# Substitutions in an antibody Fv against ribosomal protein uS8

The target is uS8, a protein of the small ribosomal subunit, from the Parcubacteria group. Its site combines strands and loops with a few helical residues, offering nonpolar, polar and charged groups.

Target sequence: MTDPIADMLTRIKNAYAVKKETVSVPYSKFKYALAQVLGKEGFVMEVERKGRGVKRTIAIKLNYVEGEPAVTNFKRISKPGQRTYSGYSEISKHRRGRGMAILSTPQGLLTDKEARKNKIGGEILCEIW

Starting Fv: VH: QVQLTESGPGLVAPSQSLSITCTVSGFSVALYWVHWVRQPPGKGLEWLVVITMIDNAYYNSALKSRLSISKDNSKSQVFLKMNSLQTDDTAMYYCARLGHTSYWGQGTTLTVSS VL: DIELTQSPATLSVTPGDSVSLSCRASQSIIDLLHWYQQKSHESPRLLIKYADELMSGIPSRFSGSGSGTDFTLSINSVETEDFGMYFCQQHAGMPLTFGGGTKLEIK

All structures and binding effects here are computed, and none is an experimental measurement. Numbering runs sequentially along each chain. Binder residues are marked VH or VL, and unmarked residues belong to the target. Each step is compared with the working design, the best so far.

## Step 1: VH I54M

What happens when methionine replaces this CDR-H2 isoleucine?

Prediction: Binding is much weaker. VH Ile54 packs against Ser78, Lys79, Glu123 and Leu125, whereas the variant cannot be placed reliably on the target. Both side chains are nonpolar, so isoleucine's branched shape probably matters.

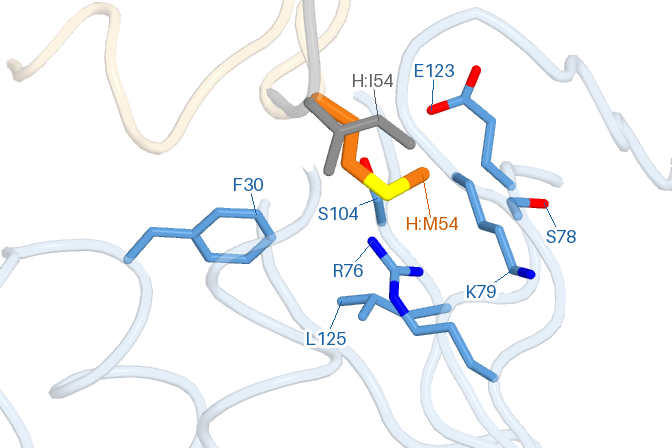
VH I54M near Ser78, Lys79, Glu123 and Leu125, with the old side chain gray, the new one orange and target residues blue. Only one of the repeated predictions is pictured each time, with dashes for its possible hydrogen bonds; the text follows the consensus of the predictions, so the two can differ.

## Step 2: VH S28R

How does arginine fare at this CDR-H1 position?

Prediction: Affinity decreases sharply. VH Ser28 only grazes Lys29, and the variant has no dependable pose. A long, positive side chain may be repelled by that lysine.

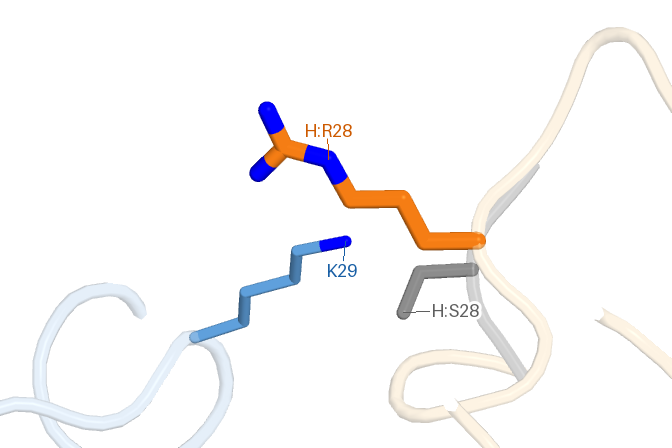
VH S28R beside Lys29.

## Step 3: VL E53Y

What follows from exchanging a CDR-L2 glutamate for tyrosine?

Prediction: Binding is weaker. VL Glu53 has no consistent target contact and the variant's pose is uncertain, so contacts offer no explanation. Losing a negative charge in the vicinity of Lys119 is one possibility.

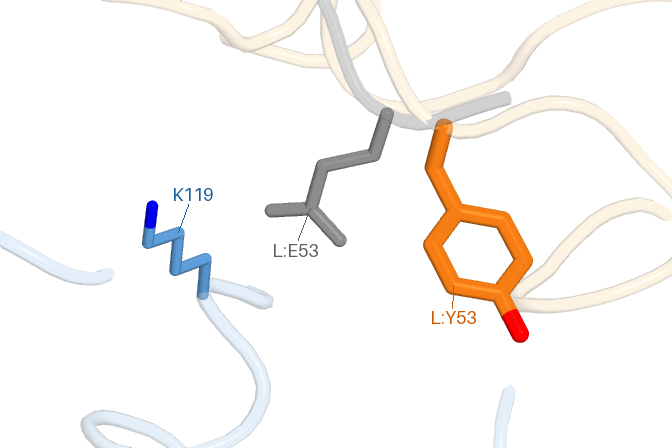
VL E53Y with Lys119.

## Step 4: VH N56Y

What does an aromatic ring do in place of this CDR-H2 asparagine?

Prediction: Affinity decreases greatly. VH Asn56 hydrogen-bonds to Glu123 and the backbone of Lys79 and Gly81, while resting against Pro80 and Arg83. Tyrosine yields no reliable pose and is probably too bulky for this loop.

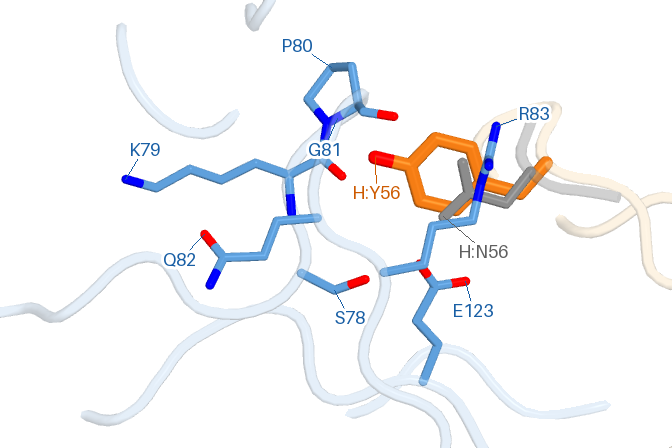
VH N56Y with the Ser78–Arg83 loop and Glu123.

## Step 5: VH N56D

And what about aspartate at the same position?

Prediction: Binding is weaker. VH Asp56 touches Arg83 and Glu123 but loses the asparagine's hydrogen bonds, and VH Thr52 also loses its bond to Glu123. Aspartate has a similar shape, but it lacks a side-chain donor and probably repels the glutamate.

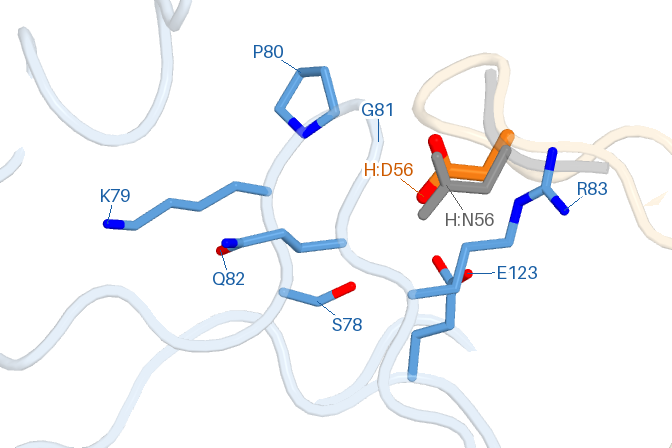
VH N56D with Lys79, Gly81, Arg83 and Glu123.

## Step 6: VH T52S

What is the effect of removing a methyl group here in CDR-H2?

Prediction: Affinity increases, and this variant becomes the working design. VH Ser52 keeps the threonine's hydrogen bond to Glu123 without packing against it. Elsewhere, VH His100 gains a hydrogen bond to Gln107 and VH Lys64 is no longer close to the like-charged Arg83, although VL Tyr50 loses its bond to the Lys119 backbone. The smaller side chain may let the interface settle more comfortably.

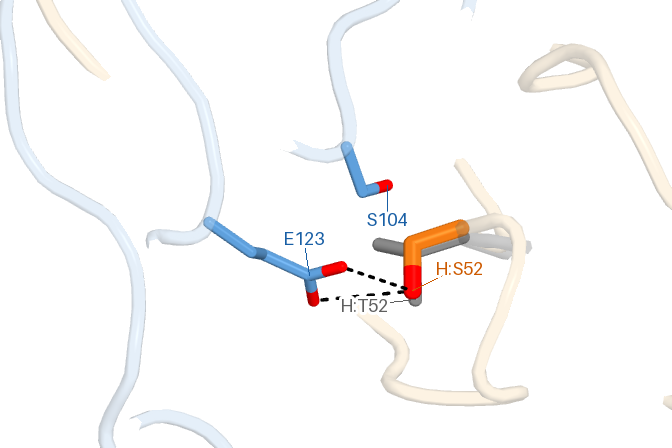
VH T52S near Ser104 and Glu123.

## Step 7: VL H91R

How does the design respond to arginine in CDR-L3?

Prediction: Binding is weaker. VL His91 brushes Tyr85 and Lys119, while arginine makes no lasting target contact. Such small contact changes explain little, though positive charge near Lys119 may be unfavorable.

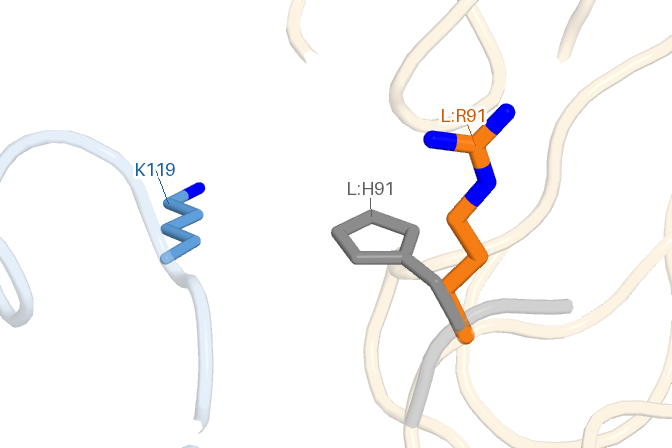
VL H91R with Lys119.

## Step 8: VL Y50I

What happens when isoleucine replaces this CDR-L2 tyrosine?

Prediction: Binding is stronger, and the working design now carries VH T52S + VL Y50I. VL Ile50 still packs against Lys119 but gives up the tyrosine's hydrogen bonds to Gln107 and the Asn118 backbone.

Meanwhile, VH His100 leaves Gln107 to hydrogen-bond with the Lys119 backbone and lie against Ile120, and the VH Gly99 backbone bonds to Gln107. Removing the ring plausibly makes room for these CDR-H3 contacts.

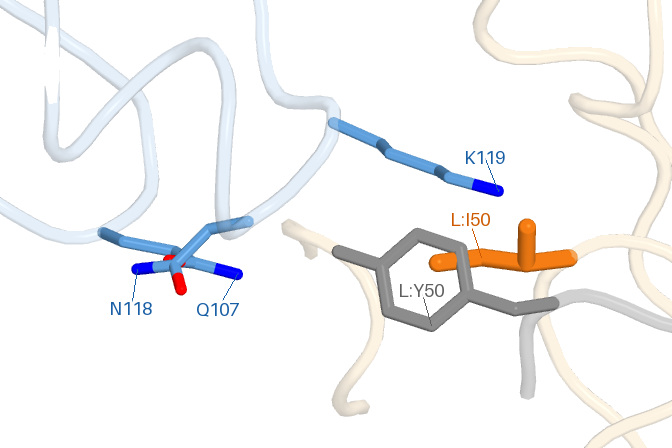
VL Y50I with Gln107, Asn118 and Lys119.

## Step 9: VH Y58W

What does a larger aromatic side chain do at this CDR-H2 position?

Prediction: Affinity is about the same, so VH Tyr58 stays. Tryptophan keeps the packing against Arg83, Tyr85 and Glu123 but loses the hydrogen bond to Glu123. This suggests that the aromatic surface matters more than the hydroxyl.

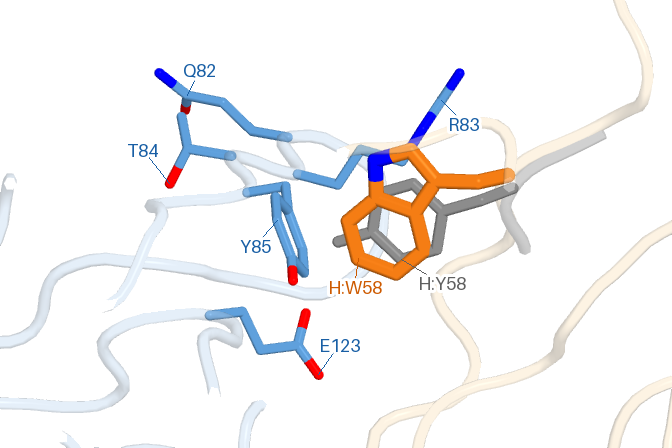
VH Y58W with Arg83, Tyr85 and Glu123.

## Step 10: VH T101E

How does glutamate fare at this CDR-H3 position?

Prediction: Affinity decreases. VH Thr101 has no persistent target contact in the working design, and glutamate only skims Gln107. VH His100 gains a bond to the Asn118 backbone, but VH Gly99 loses its bond to Gln107 and VH Lys64 again approaches Arg83. The substitution may disturb how the loop sits.

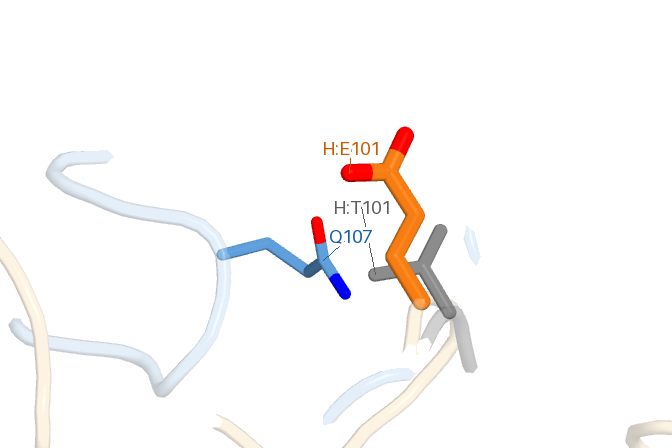
VH T101E beside Gln107.

## Step 11: VH L98K

What follows when a CDR-H3 leucine becomes lysine?

Prediction: Binding is far weaker. Either residue makes only glancing contact with Pro106, but other contacts disappear: VH Leu31 with Ala33, and both VH Tyr32 and VH Gly99 with Gln107. Leucine may support the binder's own loops in a way that charged lysine cannot.

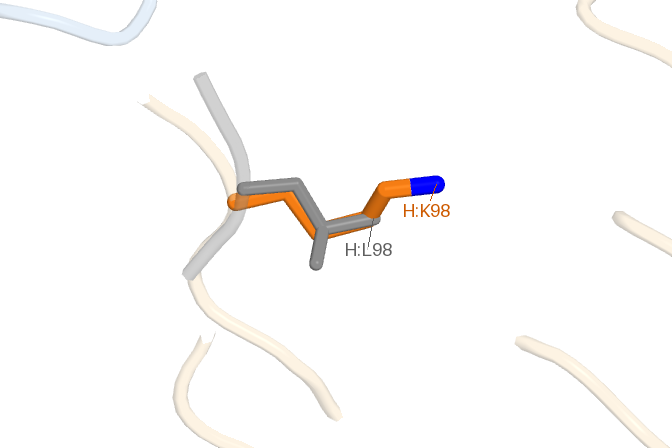
VH L98K, with no target residue close enough to be drawn.

## Step 12: VH N56S

What does serine do in place of VH Asn56?

Prediction: Binding is essentially unchanged, and asparagine is retained. Serine keeps the hydrogen bond to Glu123 and touches Arg83, but drops the bonds to the backbone of Lys79, Gly81 and Gln82. Taken with the tyrosine and aspartate variants, this suggests that a small, neutral partner for Glu123 matters more than those backbone bonds.

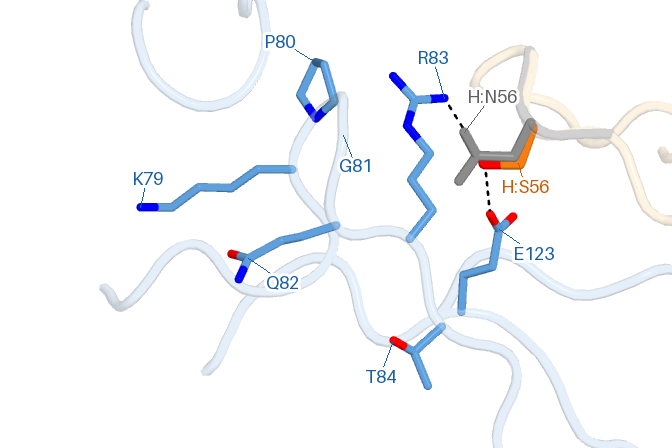
VH N56S with the Lys79–Thr84 stretch and Glu123.

## Step 13: VL G93N

What is the effect of adding a side chain at this CDR-L3 glycine?

Prediction: Affinity holds roughly level, so VL Gly93 remains. Both residues make only light contact with Tyr85, and this edge of the interface appears to have room to spare.

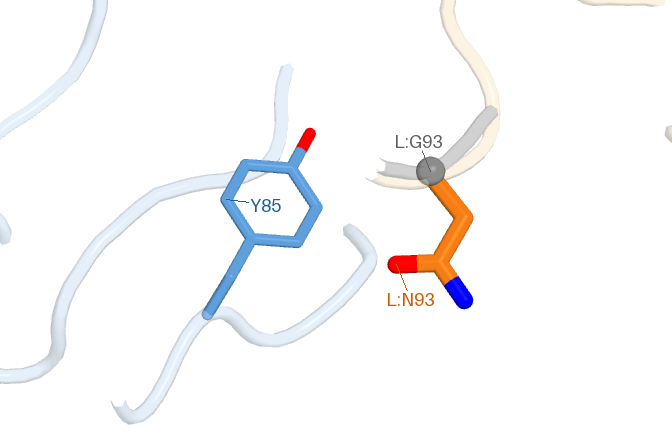
VL G93N beside Tyr85.

## Step 14: VH W33I

What happens when isoleucine replaces this CDR-H1 tryptophan?

Prediction: Affinity decreases steeply, and no trustworthy pose emerges. VH Trp33 packs against Tyr85, Ser104, Thr105, Pro106, Gly122 and Glu123, and hydrogen-bonds to Ser104 and the Thr105 backbone. Isoleucine has neither the broad ring nor its NH donor, which probably accounts for the loss.

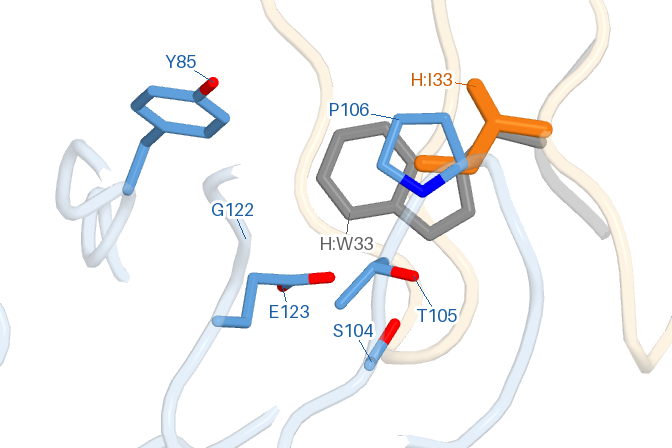
VH W33I laid onto the earlier design's pose, with Tyr85, Ser104–Pro106, Gly122 and Glu123.

## The final design: VH T52S + VL Y50I

The best design overall comes from step 8. Its predicted binding is much stronger than that of the starting Fv, and its interface is modelled with confidence.

Final Fv: VH: QVQLTESGPGLVAPSQSLSITCTVSGFSVALYWVHWVRQPPGKGLEWLVVISMIDNAYYNSALKSRLSISKDNSKSQVFLKMNSLQTDDTAMYYCARLGHTSYWGQGTTLTVSS VL: DIELTQSPATLSVTPGDSVSLSCRASQSIIDLLHWYQQKSHESPRLLIKIADELMSGIPSRFSGSGSGTDFTLSINSVETEDFGMYFCQQHAGMPLTFGGGTKLEIK

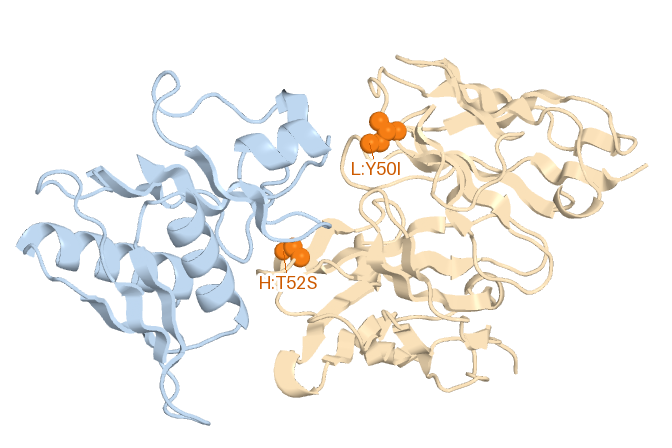
The final complex, with the target pale blue, the binder pale orange and the side chains that differ from the start as orange spheres.

## What this target wants from a binder

The predictions favor tryptophan at VH 33 against Ser104–Pro106, branched isoleucine at VH 54 against Leu125, and leucine at VH 98. Around Glu123, they favor serine at VH 52, asparagine or serine at VH 56, and tyrosine or tryptophan at VH 58. At Lys119, they prefer isoleucine to tyrosine at VL 50, with VH His100 reaching the lysine's backbone.

VH Leu31 and VH Met53 cover Phe30, and VL Asp31 forms a salt bridge with Lys119, although no substitution tests these positions.

The predictions argue against bulk or negative charge at VH 56, positive charge at VH 28, VH 98 or VL 91, glutamate at VH 101, and trading VL Glu53 for tyrosine. Even a position with little direct contact can matter to predicted binding.